User: How can a nanobody grip a site made mostly of beta strands, where backbone groups, nonpolar side chains and charges lie side by side? The target is a bacterial T9SS C-terminal target domain-containing protein.

Target: MASVSPNPFNPTAMISYDLPEAADVKLTVYNVAGAEVAQLVNGRRDAGSHVVAFDGSHLASGVYLYKLQAGNLTFTEKMILLK

Starting nanobody: EVQLVESGGGLVQAGDSLRLSCTASGRTSSILAMAWFRQAPGKEREFVSVIVWAIGYTDYADSVRGRFSISADSAKNTVYLQMNSLKPEDTAVYYCAVGIGTVFPVGDREENYAHWGQGTQVTVSS

Predicted structure:
Amino acid sequence: MASVSPNPFNPTAMISYDLPEAADVKLTVYNVAGAEVAQLVNGRRDAGSHVVAFDGSHLASGVYLYKLQAGNLTFTEKMILLK
Amino acid sequence: EVQLVESGGGLVQAGDSLRLSCTASGRTSSILAMAWFRQAPGKEREFVSVIVWAIGYTDYADSVRGRFSISADSAKNTVYLQMNSLKPEDTAVYYCAVGIGTVFPVGDREENYAHWGQGTQVTVSS
């Protein structure tokens, strides 16, 4: 489970995610062409709620995707940067 | 380099209020979050509160939730900690810390904060 706030964001967003158990987490932002533009989390995290802040000031306005991989779980959603 | 200066500490009685300030200077444009930690004598330093500058998200340790309030004045590069209903257990050196960069894991882990202030002593007598 993950969400982004605010959405659209300008230029800072928080991505919140919940882990039912400790896992190795990879949280990545892609552009619509599928290229990775940021890595927000890459490492072990305990069970529970987590928040990561992301400053997108170096990116162009537009639609991006964030992908959360935690253990066997994968979650992908869009986020909108509106500068 | 970012420099942090805390102020506002002092000696008060249980039930009193204090307001701490932390002013950042230097390369402040990369600051994403500011936090307060505290260390009581003989104890490990513990998380108190954090604010994400740009969006005003705040979080608190359970032991202070409802009594302490964090706020920021980004035009002055300053974060405040309003401490109400102080207890002797709140006696500690209070440290300001900053999270920098384009990505910051918001939370209570000291190792994620890049720069720290010198600390300001708060003493609450019973």
């Amino acid at each position: 489970m993950a969400s982004v706030s605010p959405n659209p964001f300008n230029p800072t967003a928080m991505i919140s995610y919940d882990l039912p158990e400790a896992a190795d987490v990879k949280l990545t932002v892609y552009n619509v062409a599928g290229a990775e533009v940021a890595q927000l989390v890459n490492g072990r995290r305990d069970a529970g709620s987590h928040v990561v802040a992301f400053d997108g000031s170096h990116l162009a306005s537009g639609v991006y995707l964030y992908k959360l991989q935690a253990g066997n779980l994968t979650f992908t959603e869009k986020m909108i940067l509106l500068k | 380099e970012v420099q942090l200066v805390e102020s506002g500490g002092g000696l008060v009685q249980a039930g009193d209020s204090l307001r701490l300030s932390c002013t950042a200077s230097g390369r402040t444009s990369s600051i994403l979050a500011m936090a307060w930690f505290r260390q009581a004598p003989g104890k490990e330093r513990e998380f108190v509160s954090v604010i994400v500058w740009a969006i005003g998200y705040t979080d608190y340790a359970d032991s202070v939730r409802g009594r302490f309030s964090i706020s920021a004045d980004s035009a002055k590069n300053t974060v405040y900690l309003q401490m109400n209903s102080l207890k002797p257990e709140d006696t500690a050196v209070y440290y300001c810390a900053v999270g920098i960069g384009t990505v910051f894991p918001v939370g209570d882990r000291e190792e994620n904060y890049a720069h720290w202030g010198q600390g300001t002593q708060v003493t609450v007598s019973s």

Model: It must cover nonpolar surface while giving partners to the polar groups it buries. All structures and binding effects here are predicted rather than measured. Numbering is sequential along each chain, not by an antibody scheme, and each mutant is compared with the template, the best design so far.

User: Binder P105, in CDR3, grazes target V51 and V52. What does P to E at position 105 do?

Model: Predicted affinity rises, and this becomes the template. E105 rests against target V41 and V52 and forms a salt bridge with R45, the likely source of the gain.

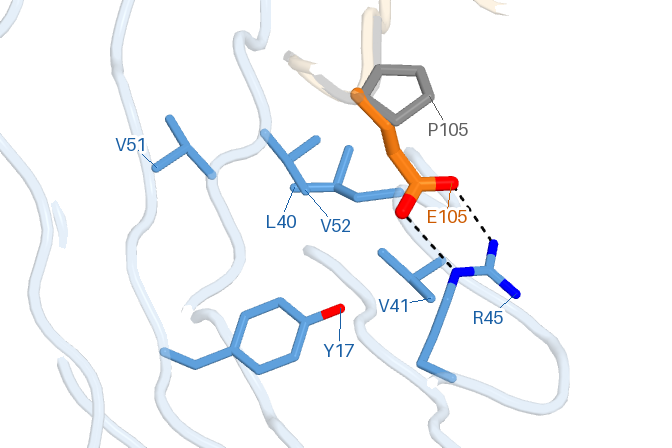
P to E at position 105 (old side chain gray, new orange), with target V41, R45 and V52 in blue. Throughout, dashed lines are the polar contacts of just the one model drawn; the discussion ignores those that don't recur across predictions.

User: What about L to I at position 32 with W to E at 53? In CDR1, L32 touches target D55; in CDR2, W53 has no stable contact.

Model: Predicted affinity rises sharply, and both are kept. I32 meets target A53, while binder I55 gains target A13 and binder Y57 gains target V51. CDR2 may sit better, but neither substitution can be credited alone.

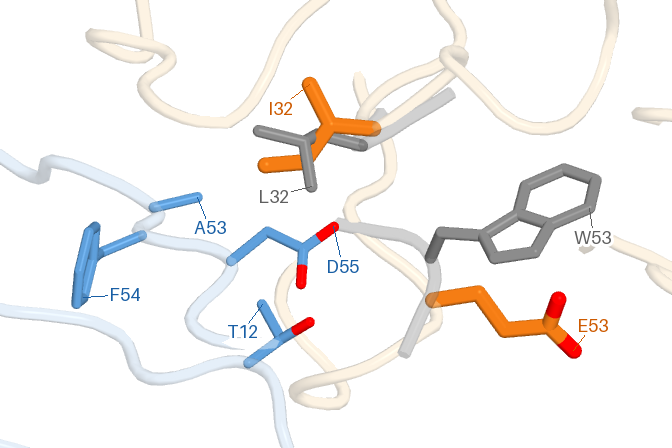
L to I at position 32 and W to E at 53, with target A53 and D55.

User: Binder F104 hydrogen-bonds to target A53, backbone to backbone. And F to P at position 104?

Model: It is predicted to be strongly deleterious, and no reliable binding pose emerges. Proline lacks an amide hydrogen and restricts the backbone, which probably disrupts strand pairing; losing the ring may also matter.

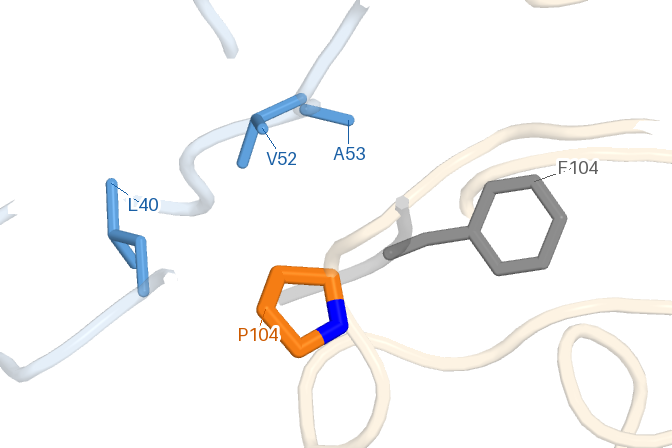
F to P at position 104, with target L40, V52 and A53.

User: E to Y at position 105 replaces the contact with target V41, R45 and V52. What follows?

Model: Predicted affinity falls steeply. Tyrosine lies against target R45 and V52 and hydrogen-bonds to H50, but this apparently cannot replace the charge pair.

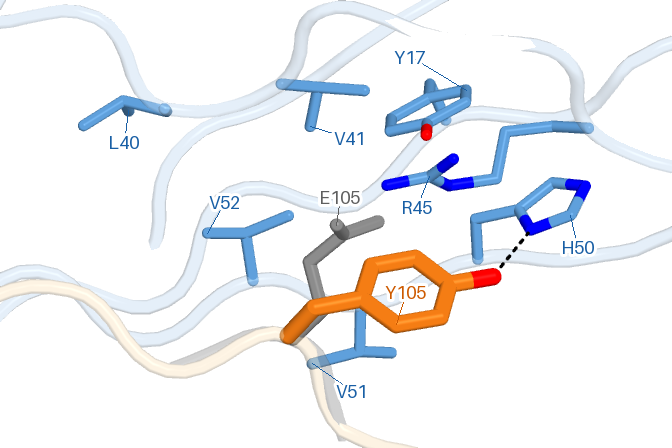
E to Y at position 105, with target R45, H50 and V52.

User: In CDR2, I55 covers target T12, A13 and M14. What of I to V at position 55?

Model: It is predicted to be neutral, so the template stays. Valine covers the same residues, suggesting the extra carbon is dispensable.

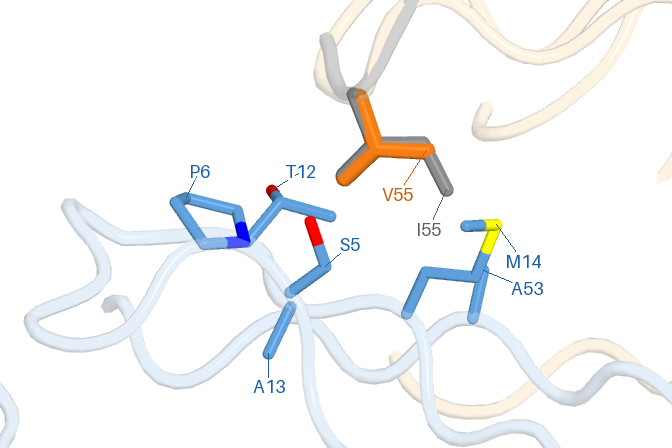
I to V at position 55, with target T12, A13 and M14.

User: Suppose I to T at position 55 joins Y to P at 57 and F to G at 104? The old residues touch target T12 through M14, V51 and A53.

Model: Predicted affinity falls a long way, with no dependable pose. Lost nonpolar surface and altered backbone flexibility could both contribute.

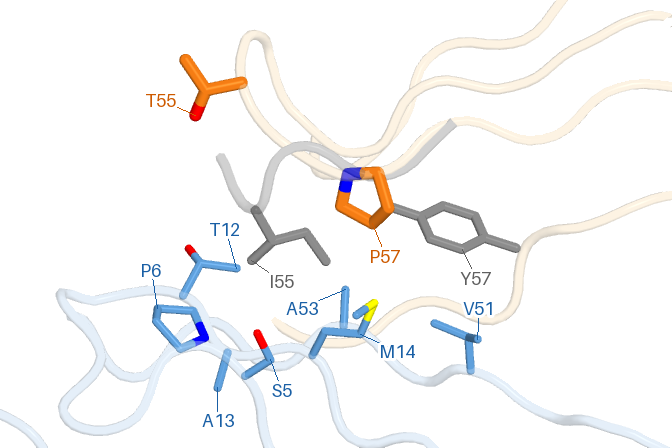
I to T at position 55 and Y to P at 57, overlaid on the template's pose with target M14 and V51.

User: How about I to V at position 55, F to P at 104 and E to Q at 105? Their target partners include M14, A53 and R45, respectively.

Model: The combination is predicted to be highly deleterious, and its placement is uncertain. P104 alone does similar damage, so it may suffice as an explanation.

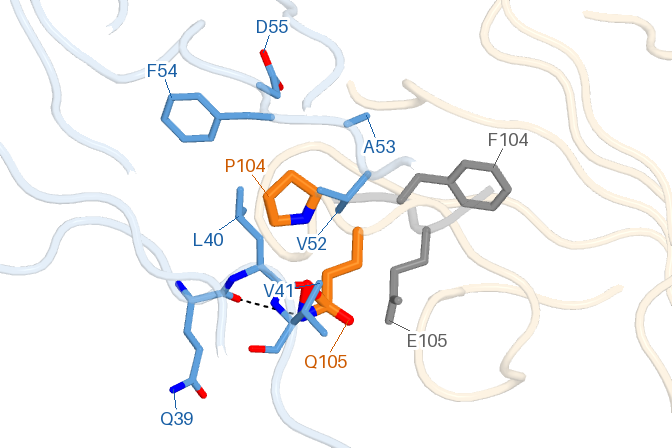
F to P at position 104 and E to Q at 105, with target V41, V52 and A53.

User: Binder V106 leans on target V51 and shares a backbone hydrogen bond with it. What does V to M at position 106 do?

Model: Predicted affinity falls. Methionine keeps both interactions, so the contacts do not explain the loss.

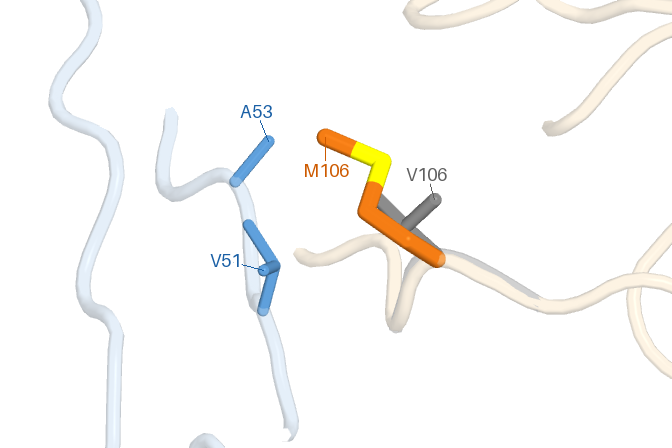
V to M at position 106, with target V51 and A53.

User: Consider I to L at position 32, E to W at 53 and E to L at 105. Binder I32 touches target A53, binder E53 has no steady partner, and E105 pairs with target R45.

Model: Predicted affinity falls heavily, leaving no trustworthy pose. This mutant undoes the earlier double substitution and removes the charge at 105; both probably cost it.

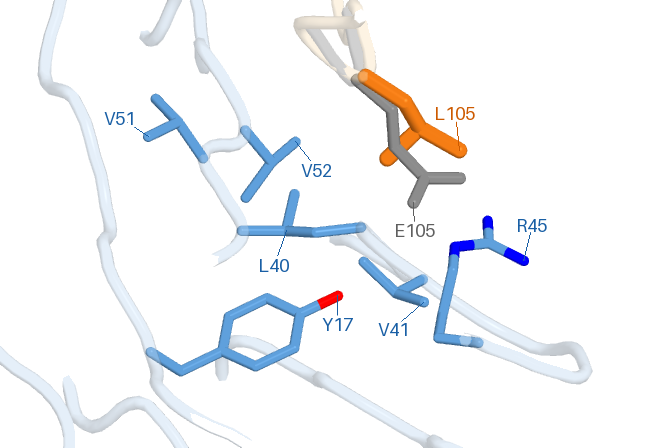
E to L at position 105, with target V41, R45 and V52.

User: And E to P at position 105 alone, returning target R45's partner to the starting residue?

Model: That is predicted to be strongly deleterious. Proline only brushes target V51 and V52. Binder V106 gains target A53, but Y57 loses target V51, and the missing salt bridge likely dominates.

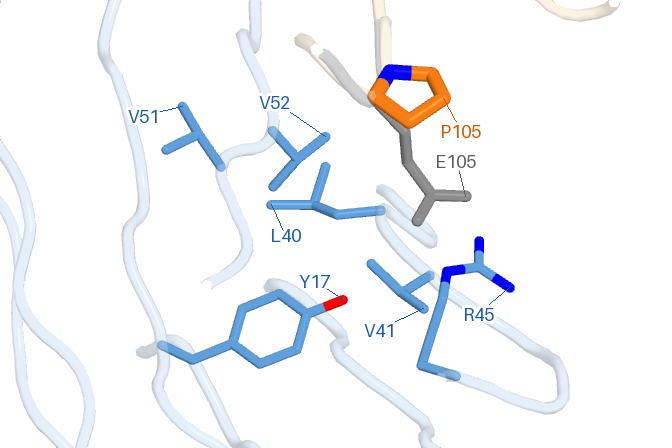
E to P at position 105, with target R45, V51 and V52.

User: What about V to T at position 106, where valine sits on target V51?

Model: Predicted affinity falls. Threonine keeps the contacts and adds a hydrogen bond to target V51's backbone, while binder R109 nears the likewise positive target R45. That repulsion, or polarity against a nonpolar neighbor, may outweigh the new bond.

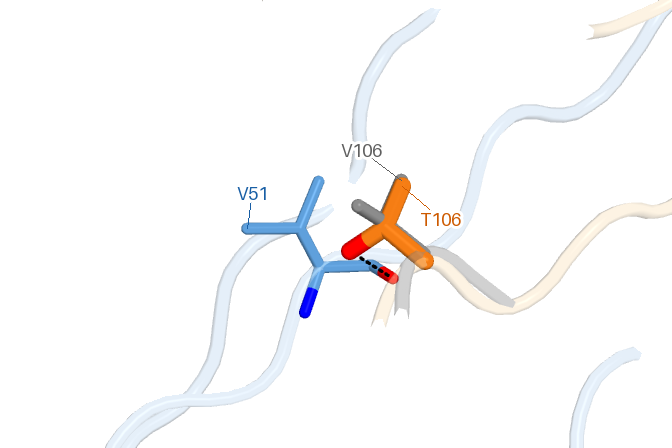
V to T at position 106, with target V51.

User: Take A to G at position 33, I to V at 55 and V to P at 106. Binder A33 has no lasting contact, I55 covers target T12 through M14, and V106 bonds to target V51.

Model: Predicted affinity rises, and all three enter the template. V55 keeps its contacts, P106 touches target V51 without the backbone bond, and binder V52 gains target M14. However, E105 loses target V41 and R109 nears target R45. Proline may stiffen the loop favorably, or glycine may let it settle; their effects are not separated.

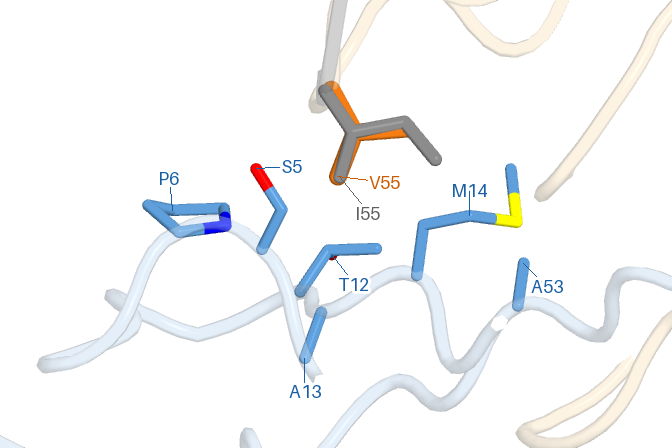
I to V at position 55, with target T12, A13 and M14.

User: Binder V103 touches target L40, and F104 pairs with target A53. What of V to N at position 103 with F to V at 104?

Model: Predicted affinity falls sharply. Both contacts persist, N103 bonds to target L40's backbone, and I32 and E105 gain contacts, though binder V52 loses target M14. The contacts explain little; reduced hydrophobic bulk may be responsible.

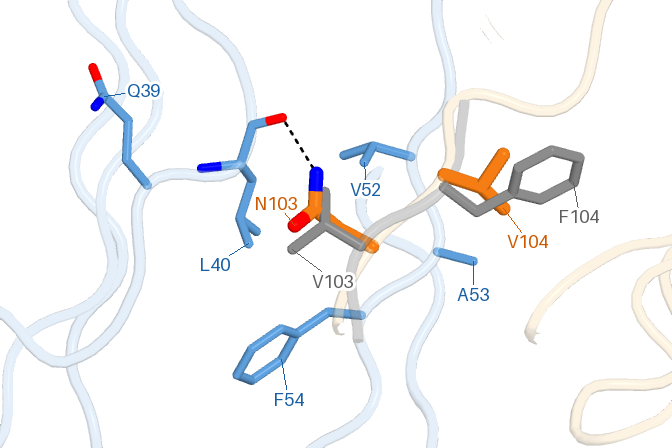
V to N at position 103 and F to V at 104, with target L40 and A53.

User: Binder I32 rests on target A53. What happens with I to L at position 32 alone?

Model: Predicted affinity is about unchanged, and the template keeps isoleucine. Leucine reaches target A53 and D55. This hints that binder E53 drives the earlier paired gain, although the background now differs.

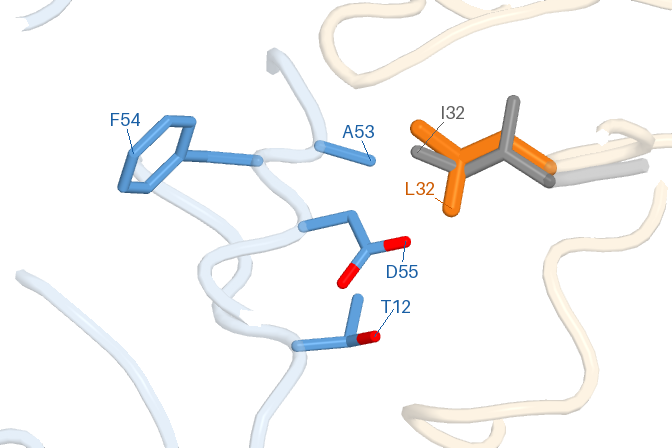
I to L at position 32, with target A53 and D55.

User: And G to N at position 101, T to S at 102 and E to Q at 105? G101 skims target D55, T102 bonds to its backbone and touches target H58, and E105 meets target R45 and V52.

Model: Together they are predicted to be deleterious. N101 finds no steady partner, S102 keeps the backbone bond but lies against target D55 instead of H58, and Q105 only hydrogen-bonds to target R45. Losing the salt bridge plausibly contributes.

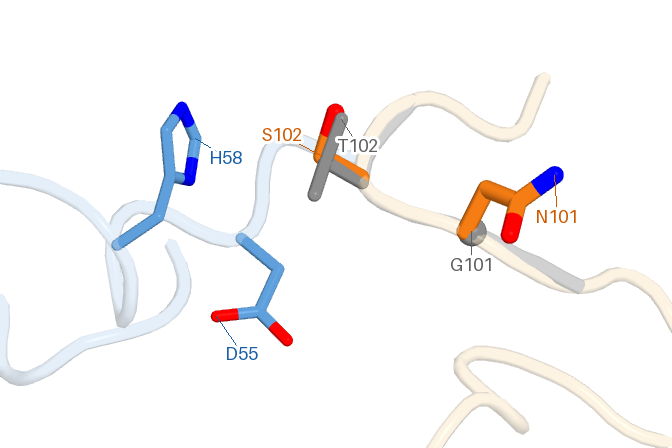
G to N at position 101 and T to S at 102, with target D55 and H58.

User: What does G to R at position 101 do, given glycine's faint contact with target D55?

Model: Predicted affinity falls. Arginine forms a salt bridge with target D55 and a hydrogen bond to S57; binder I32 gains target D55, while E105 loses target V52. The loop may need glycine's flexibility more than these bonds.

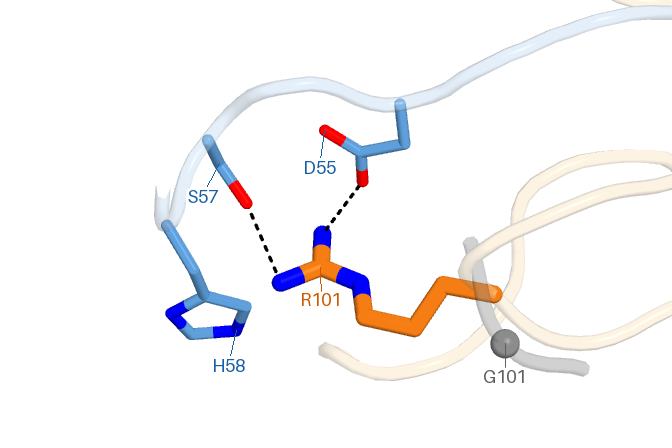
G to R at position 101, with target D55, S57 and H58.

User: Which design is best overall, and what does this target want?

Model: The best carries I32, G33, E53, V55, E105 and P106, with predicted affinity far above the start and a confidently modelled interface.

Final nanobody: EVQLVESGGGLVQAGDSLRLSCTASGRTSSIIGMAWFRQAPGKEREFVSVIVEAVGYTDYADSVRGRFSISADSAKNTVYLQMNSLKPEDTAVYYCAVGIGTVFEPGDREENYAHWGQGTQVTVSS

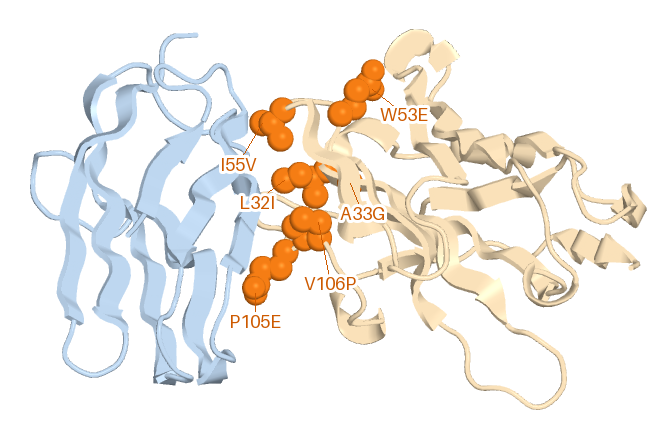
The final complex, target pale blue and binder pale orange, with side chains that differ from the start as orange spheres.

The predictions favor a CDR3 whose T102 and F104 pair with the backbone of target D55 and A53, with glutamate at 105 facing target R45. They favor compact nonpolar binder residues around it: valine at 103 on target L40, proline or valine at 106 on target V51, and isoleucine or leucine at 32 on target A53. In CDR2, valine or isoleucine at 55 joins A54 and Y57 over target T12 through M14, and E53 may help indirectly.

They disfavor removing the charge at 105, proline at 104, methionine or threonine at 106 and, less certainly, replacing G101 or reducing nonpolar bulk at 103 and 104. Extra polar contacts alone do not ensure higher predicted affinity.